The target is Glyoxalase-like domain-containing protein: MPSAKPRANASLGLEVWAIGSWDELIGLRSQLAAAGRLIEVGDPSVLVGPDAGRYRQYIRVHVRTSEGAR

The starting antibody Fv, numbered sequentially along its heavy (H:) and light (L:) chains: VH: EVQLVESGGGLVKPGGSLRLSCAASGFLFPFYYMHWVRQTPEKRLEWVATINHDGSDTYFPDSVKGRFTISRDNAKNSLYLQMNSLRAEDTAVYYCARGLDGIDGGTGAKMDVWGQGTTVTVSS VL: DIVMTQTPLSLSVTPGQPASISCKSSQRLLHSAGNTYLNWYLQKPGQSPQLLIYYASNRQSGVPDRFSGSGSGTDFTLKISRVEAEDVGVYYCMQSLQGPLTFGGGTKVEIK

The predicted pose of the binder on its target:
Amino acid sequence: MPSAKPRANASLGLEVWAIGSWDELIGLRSQLAAAGRLIEVGDPSVLVGPDAGRYRQYIRVHVRTSEGAR
Amino acid sequence: EVQLVESGGGLVKPGGSLRLSCAASGFLFPFYYMHWVRQTPEKRLEWVATINHDGSDTYFPDSVKGRFTISRDNAKNSLYLQMNSLRAEDTAVYYCARGLDGIDGGTGAKMDVWGQGTTVTVSS
Amino acid sequence: DIVMTQTPLSLSVTPGQPASISCKSSQRLLHSAGNTYLNWYLQKPGQSPQLLIYYASNRQSGVPDRFSGSGSGTDFTLKISRVEAEDVGVYYCMQSLQGPLTFGGGTKVEIK
């Protein structure tokens, strides 16, 4: 979908789709938020089949990169 | 879809008690921090209470601490505010709001969904 | 407590013209290695507050791109590039860095 207009927001961050238990996803969000790195979270989805009992959540996070070391 | 609906507001005398409820639907309620925020007649917004995802931690400003209690029933997708020893300055529209993240009452309180509000009037 | 000060108290704008609202915090709301915990809300007449901007500059889903937030440290700005009739209401900033969570006093935006 290259026709989508790029967003000029400088803080897009790393996009992650995390799969884990209820407690793991809550813990991850809390730790990222406490570090000031959490940009966005999506509503979690309940998974079925082989991943029953687990959840999937979109997370956008700020990470430092080696490019920023200049 | 994603909805929060408050109820339980009304007219109460100073020193009285009132319990507010907030019914949640359309999202995984037990996953979220929840908040109560009130709007005074002068239209100032004041944070009132926060509860974490399972109710193990609660947070209040000094103005209501010791008088208000926040609780949740995750099986019923419901949030509650018990208000005791009410004062005239507690008169406000009370909103419940959903928080997406954070590990305490301050950090990451991105209140992205609010209910319609319920009015509490404390008057002689 | 972190005090949030908004200016102006009210703003009357010709449709299609830009508007700018200032919010100043009594303490830094984080900068450099992480998020800045400053949010903006709009309360339209007869409605509850709705989230517009979170963490200083991120637009909430469904918010038109004519709304933008900027600033760091203690000085923050909400800009509306072209005010429309539906943008009327009271705008509030809020800090969520630490408890007690505190709001600015609001800025009323009206159409001339």

All structures and all effects on binding here are computed, not measured.

## Candidate 1

What follows from changing H:phenylalanine 31 to glycine, L:tyrosine 54 to phenylalanine and L:arginine 59 to histidine?

Prediction: The candidate comes out behind the start, which remains the running best. H:Phe31 lies against target Trp22, Leu25, Ile26, Arg29, Pro44 and Gln57. Glycine probably leaves this largely hydrophobic patch uncovered, but no reliable pose confirms that.

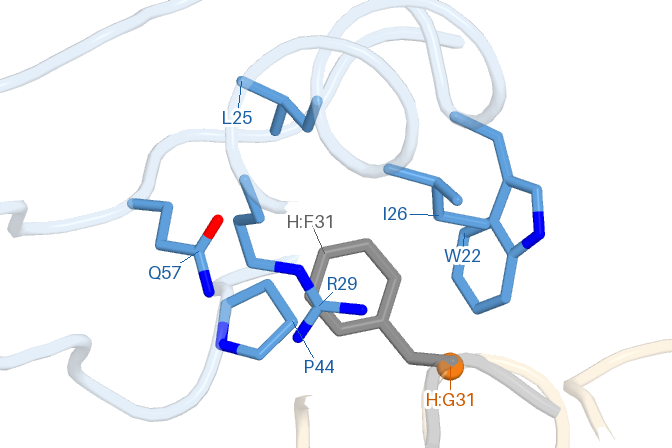
H:phenylalanine 31 to glycine, overlaid on the earlier pose, with the old residue gray, the new orange and target residues, including Trp22 and Arg29, blue. Only one of the repeated predictions is pictured each time, with dashes for its possible hydrogen bonds; the text follows the consensus of the predictions, so the two can differ.

## Candidate 2

How does H:leucine 28 to aspartate fare with L:leucine 30 to asparagine?

Prediction: Predicted binding is weaker. H:Leu28 touches target Trp22, Pro44, Val46 and Tyr55, whereas L:Leu30 has no stable contact. The new pose is uncertain, though burying a charge among those residues could be costly.

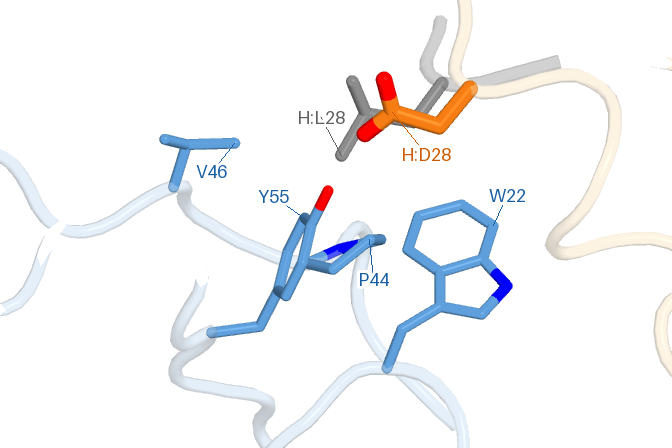
H:leucine 28 to aspartate beside target Trp22, Pro44, Val46 and Tyr55.

## Candidate 3

What about H:phenylalanine 31 to serine, L:glycine 34 to valine and L:asparagine 58 to serine?

Prediction: This set is inferior by the score and cannot be placed with confidence. Serine is probably too small to replace the packing of H:Phe31, and the hydrogen bond from L:Asn58 to target Asn9 may also go. L:Gly34 only grazes target Gly36.

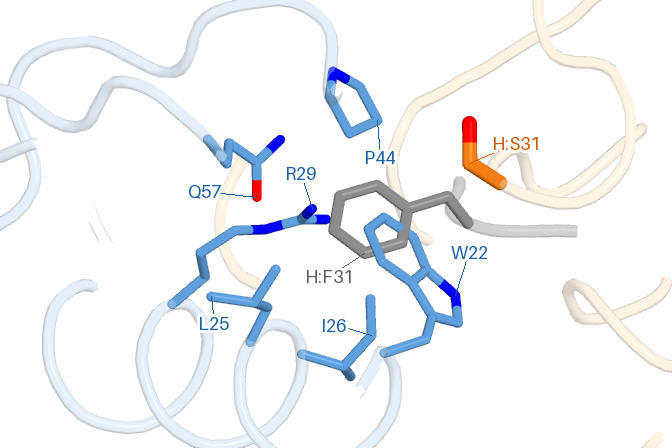
H:phenylalanine 31 to serine near target Trp22, Ile26 and Arg29.

## Candidate 4

Where do H:phenylalanine 31 to histidine, H:leucine 100 to phenylalanine and L:tyrosine 37 to phenylalanine lead?

Prediction: A weaker binder is expected. Histidine is more polar than H:Phe31, a ring at H:100 might crowd target Val41, and L:Tyr37 loses the hydroxyl that bonds to target Ala33's backbone. Without a dependable pose, each explanation remains open.

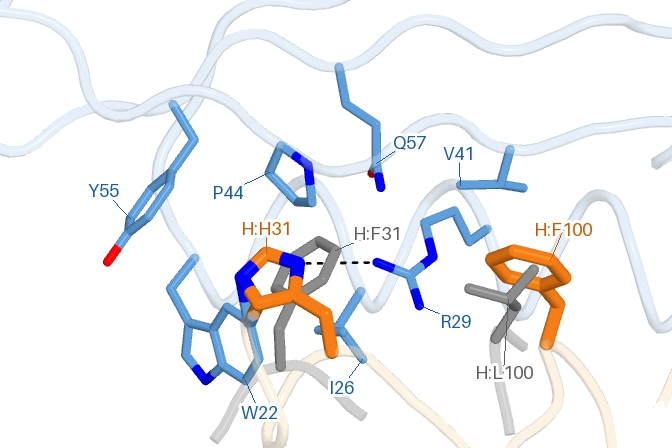
H:phenylalanine 31 to histidine and H:leucine 100 to phenylalanine, with target Trp22, Arg29 and Val41.

## Candidate 5

What results from pairing H:leucine 28 to threonine with L:asparagine 35 to lysine?

Prediction: The pair comes out behind, its placement unresolved. L:Asn35 hydrogen-bonds to the target backbone at Gly36 and Leu38, a close fit that a long lysine may disturb. Threonine also offers less hydrophobic surface than leucine, but the effects cannot be separated.

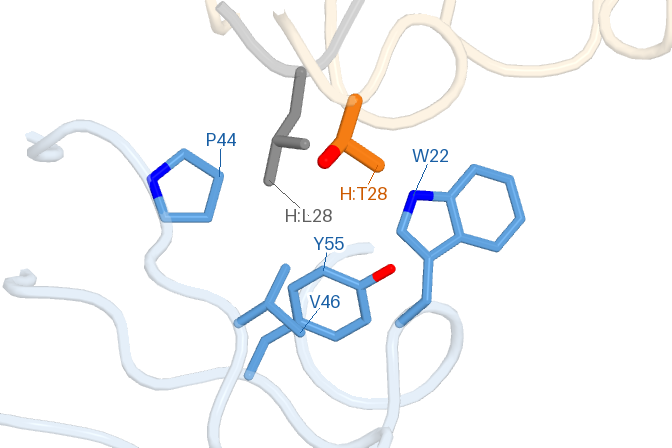
H:leucine 28 to threonine near target Trp22, Pro44 and Val46.

## Candidate 6

How do H:leucine 100 to methionine, H:threonine 107 to methionine and L:tyrosine 37 to asparagine compare?

Prediction: They come out about level, so the start stays. Flexible methionine might replace H:Leu100 against target Val41, and H:Thr107 has only a marginal contact with target Ala33 to lose. The L:Tyr37 hydrogen bond seems dispensable, although the new contacts are unknown.

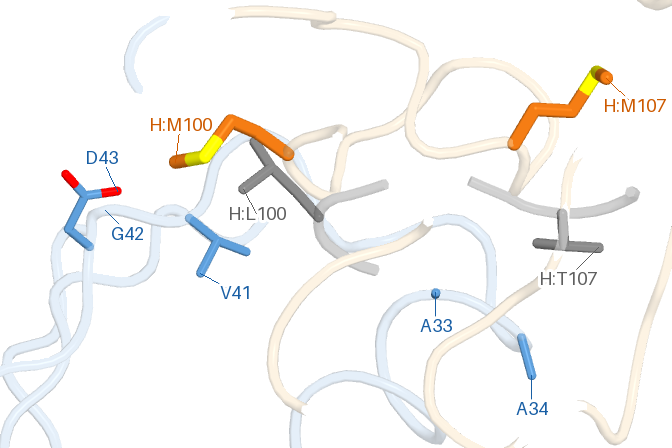
H:leucine 100 and H:threonine 107 to methionine, with target Ala33 and Val41.

## Candidate 7

What happens with H:leucine 28 to isoleucine, H:leucine 100 to isoleucine and L:leucine 30 to tyrosine?

Prediction: Predicted binding is stronger, making this the running best. H:Ile28 keeps target Trp22 and Pro44, gives up Val46 and Tyr55, and hydrogen-bonds through its backbone to Asp43. H:Ile100 adds packing against target Arg29, while L:Tyr30 has no lasting contact. Isoleucine's branching may seat the loops better, despite the loss of the L:Tyr37 hydrogen bond and of H:Arg98's salt bridge to target Asp43.

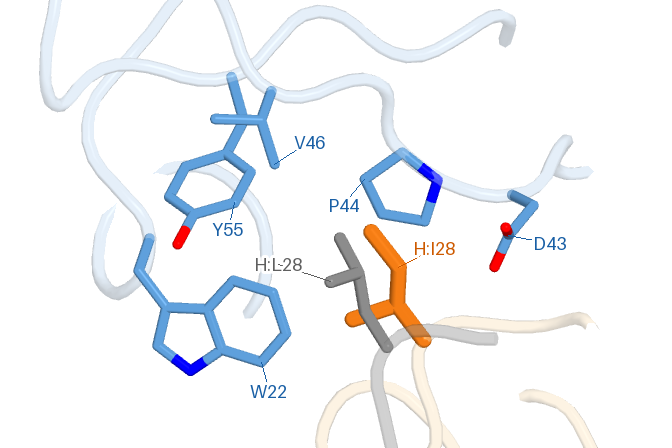
H:leucine 28 to isoleucine beside target Trp22, Asp43 and Pro44.

## Candidate 8

What is the effect of H:isoleucine 28 to threonine, L:glycine 34 to serine and L:tyrosine 54 to phenylalanine?

Prediction: The candidate comes out ahead, and all three changes carry forward. Branched like isoleucine but bearing a hydroxyl, H:Thr28 still touches target Trp22 and Pro44 and adds hydrogen bonds to Asp43 and the Pro44 backbone. L:Ser34 bonds to target Gly36's backbone and meets His62, while L:Phe54 settles against target Ile39. Any of these may contribute. Threonine also appears in candidate 5, so the lysine or the different background may explain that result.

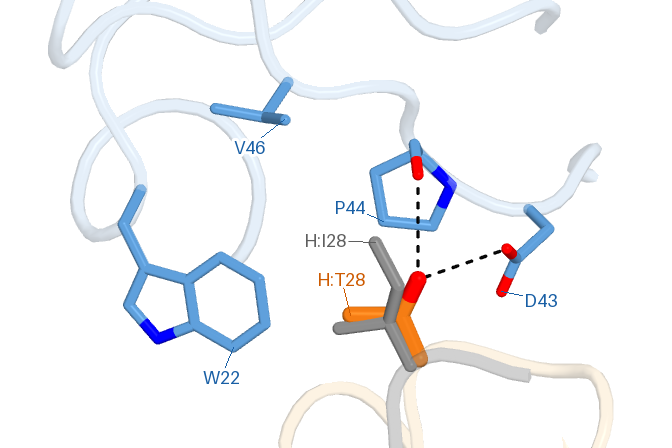
H:isoleucine 28 to threonine with target Trp22, Asp43 and Pro44.

## Candidate 9

How does H:phenylalanine 31 to tryptophan do alongside L:asparagine 35 to tyrosine?

Prediction: It is far inferior by the score, and no trustworthy pose emerges. Tryptophan may overfill the H:Phe31 site, and tyrosine probably cannot reproduce L:Asn35's hydrogen bonds to target His62 and the backbone of Gly36 and Leu38.

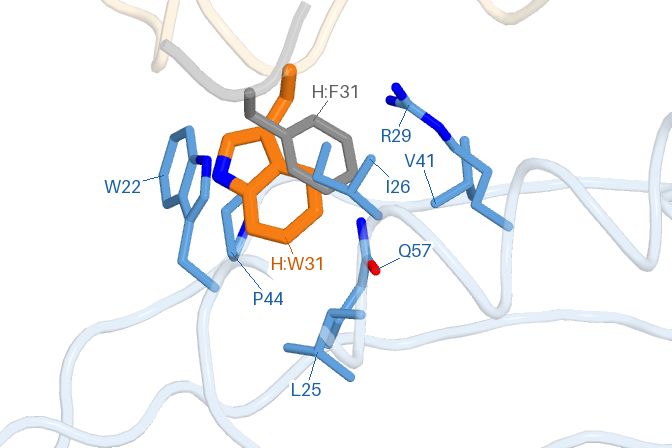
H:phenylalanine 31 to tryptophan among target Trp22, Arg29 and Pro44.

## Candidate 10

What comes of H:threonine 28 to valine, H:tyrosine 32 to phenylalanine and L:asparagine 35 to tyrosine?

Prediction: This is expected to be a much weaker binder. Both heavy-chain changes remove hydroxyls that bond to target Asp43. However, the pose is undetermined, and L:Tyr35, shared with candidate 9, is also a suspect.

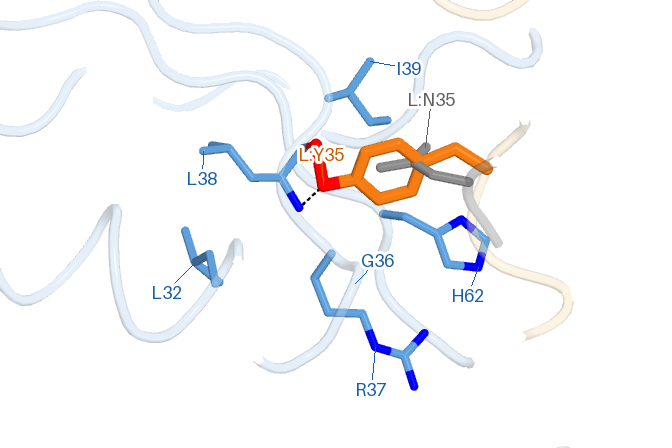
L:asparagine 35 to tyrosine near target Gly36, Leu38 and His62.

## Candidate 11

What about L:serine 34 to glutamine with L:tyrosine 55 to methionine?

Prediction: Predicted binding is essentially unchanged, and neither change is kept. L:Gln34 still meets target His62 but lacks the Gly36 hydrogen bond, and L:His31 loses its bond to target Ala34. L:Met55 takes over the contact with target Ile39, suggesting that a nonaromatic hydrophobic side chain suffices there.

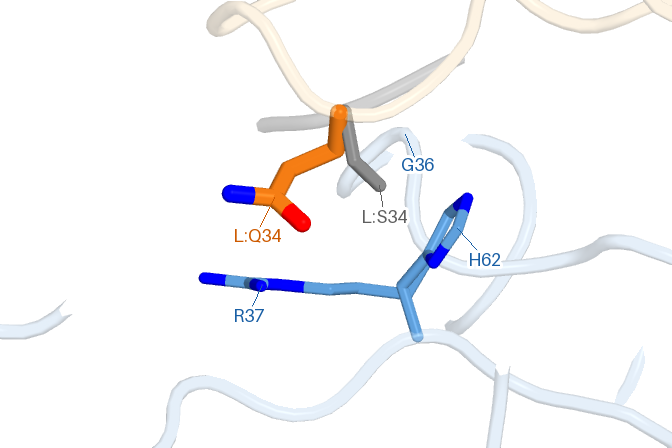
L:serine 34 to glutamine beside target Gly36, Arg37 and His62.

## Candidate 12

Where do H:isoleucine 100 to leucine and H:threonine 107 to leucine leave the design?

Prediction: It falls far behind. The pose shifts, with H:Leu100 retaining target Val41 but losing its backbone hydrogen bond to Arg29. H:Leu107 finds no steady partner, and H:Thr28 loses its bond to target Pro44. Leucine makes the Arg29 bond in the start, so the loss probably depends on context.

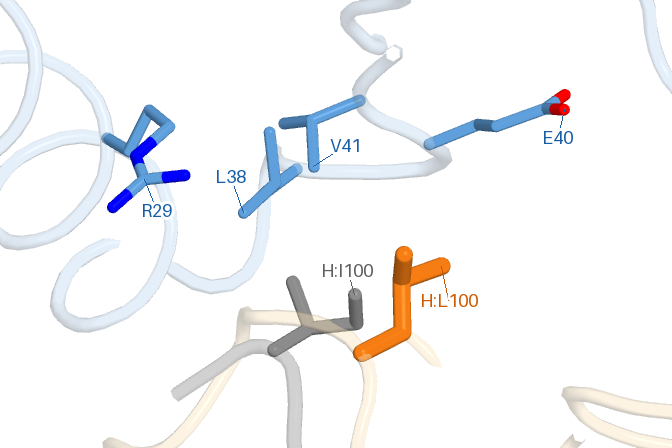
H:isoleucine 100 to leucine with target Arg29 and Val41.

## Candidate 13

How do H:threonine 28 to isoleucine, H:phenylalanine 31 to tyrosine and L:alanine 33 to asparagine fare?

Prediction: Together they are inferior by the score. H:Tyr31 preserves the ring's packing and adds a hydrogen bond to target Gln57, while L:Asn33 replaces L:His31 at target Ala34 and Ala35. Losing threonine's hydroxyl bonds to target Asp43 and Pro44 may outweigh the new contacts, or burying tyrosine's hydroxyl may carry a cost.

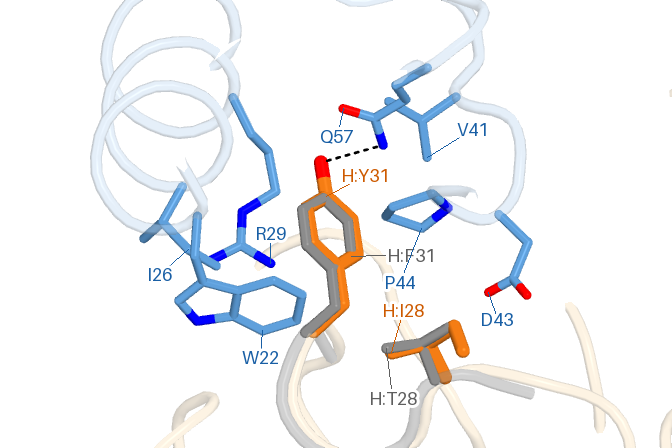
H:phenylalanine 31 to tyrosine and H:threonine 28 to isoleucine, with target Trp22, Asp43 and Gln57.

## Candidate 14

What follows from H:tyrosine 33 to phenylalanine and L:tyrosine 55 to aspartate?

Prediction: Binding is predicted to be far weaker, with no clear pose. Charged aspartate seems a poor substitute for L:Tyr55 against target Ile39, where methionine is tolerated. H:Tyr33 rests on target Arg29, and losing its hydroxyl may matter too.

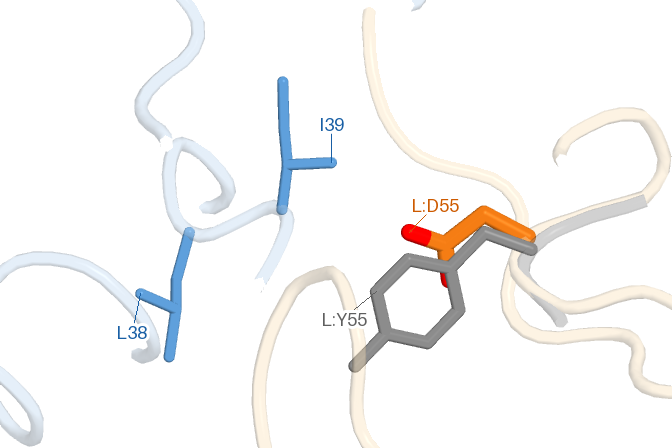
L:tyrosine 55 to aspartate beside target Leu38 and Ile39.

## Candidate 15

What does H:glycine 102 to valine do together with L:alanine 33 to asparagine?

Prediction: The pair is superior by the score and becomes the running best. Where L:Ala33 touches target Gly36 and Arg37, L:Asn33 bonds to the Ala34 backbone and lies against Ala35 and Gly36, taking over from L:His31. The pose moves, and H:Lys110 gains a hydrogen bond to target Ile39's backbone. H:Val102 might stiffen its loop, but no steady contact explains its role.

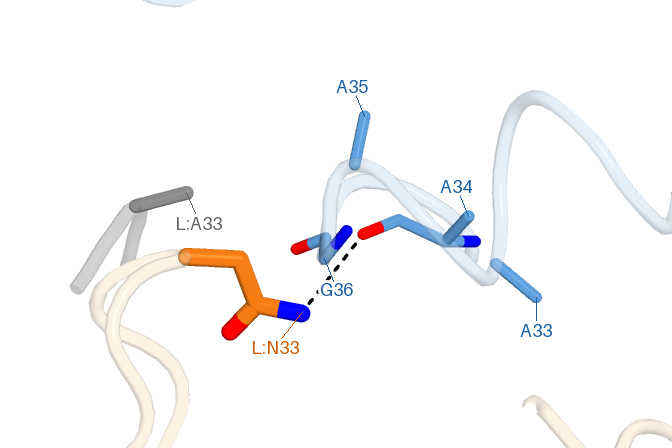
L:alanine 33 to asparagine near target Ala34, Ala35 and Gly36, with the old binder overlaid on the new pose.

## Candidate 16

What happens with H:phenylalanine 31 to alanine, L:tyrosine 37 to arginine and L:asparagine 58 to serine?

Prediction: The candidate comes out far behind and cannot be reliably positioned. L:Tyr37 and L:Asn58 only brush the target in the running best, so the missing H:Phe31 ring is the likeliest cause, although arginine's charge could contribute.

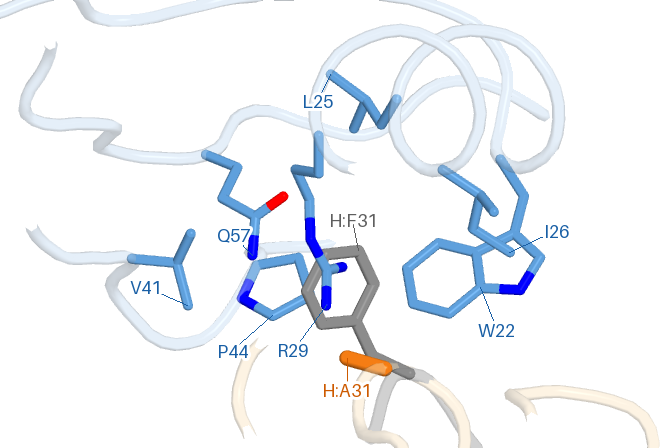
H:phenylalanine 31 to alanine among target Trp22, Leu25, Ile26 and Arg29.

## What the target favors

The overall best is candidate 15, which includes the changes from candidates 7 and 8: VH: EVQLVESGGGLVKPGGSLRLSCAASGFTFPFYYMHWVRQTPEKRLEWVATINHDGSDTYFPDSVKGRFTISRDNAKNSLYLQMNSLRAEDTAVYYCARGIDVIDGGTGAKMDVWGQGTTVTVSS VL: DIVMTQTPLSLSVTPGQPASISCKSSQRLYHSNSNTYLNWYLQKPGQSPQLLIFYASNRQSGVPDRFSGSGSGTDFTLKISRVEAEDVGVYYCMQSLQGPLTFGGGTKVEIK

It comes out far ahead of the start in the prediction, and its interface is modelled with moderate confidence.

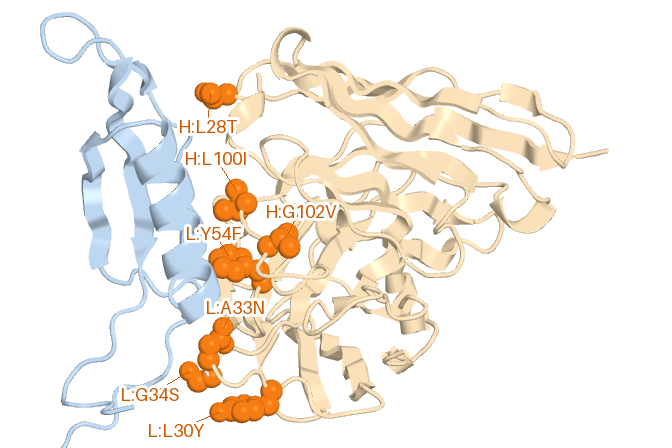
The final complex, with the target pale blue, the binder pale orange and side chains that differ from the start as orange spheres.

The predictions favor phenylalanine at H:31, covering the target patch around Trp22, Ile26 and Pro44. Every candidate replacing it falls behind, though always with other changes present. Nearby, they favor a small, branched hydroxyl side chain at H:28 and tyrosine at H:32, both bonding to target Asp43. Isoleucine suits H:100 against target Val41.

On the light chain, they favor compact polar residues at L:33 and L:35, along the target backbone from Ala34 to Leu38, and hydrophobic side chains at L:54 and L:55 near target Ile39. L:34 appears more permissive. As far as combined changes can show, the predictions argue against shrinking or enlarging H:Phe31, placing aspartate at H:28 or L:55, removing the hydroxyls facing target Asp43, and putting a long or bulky residue at L:35.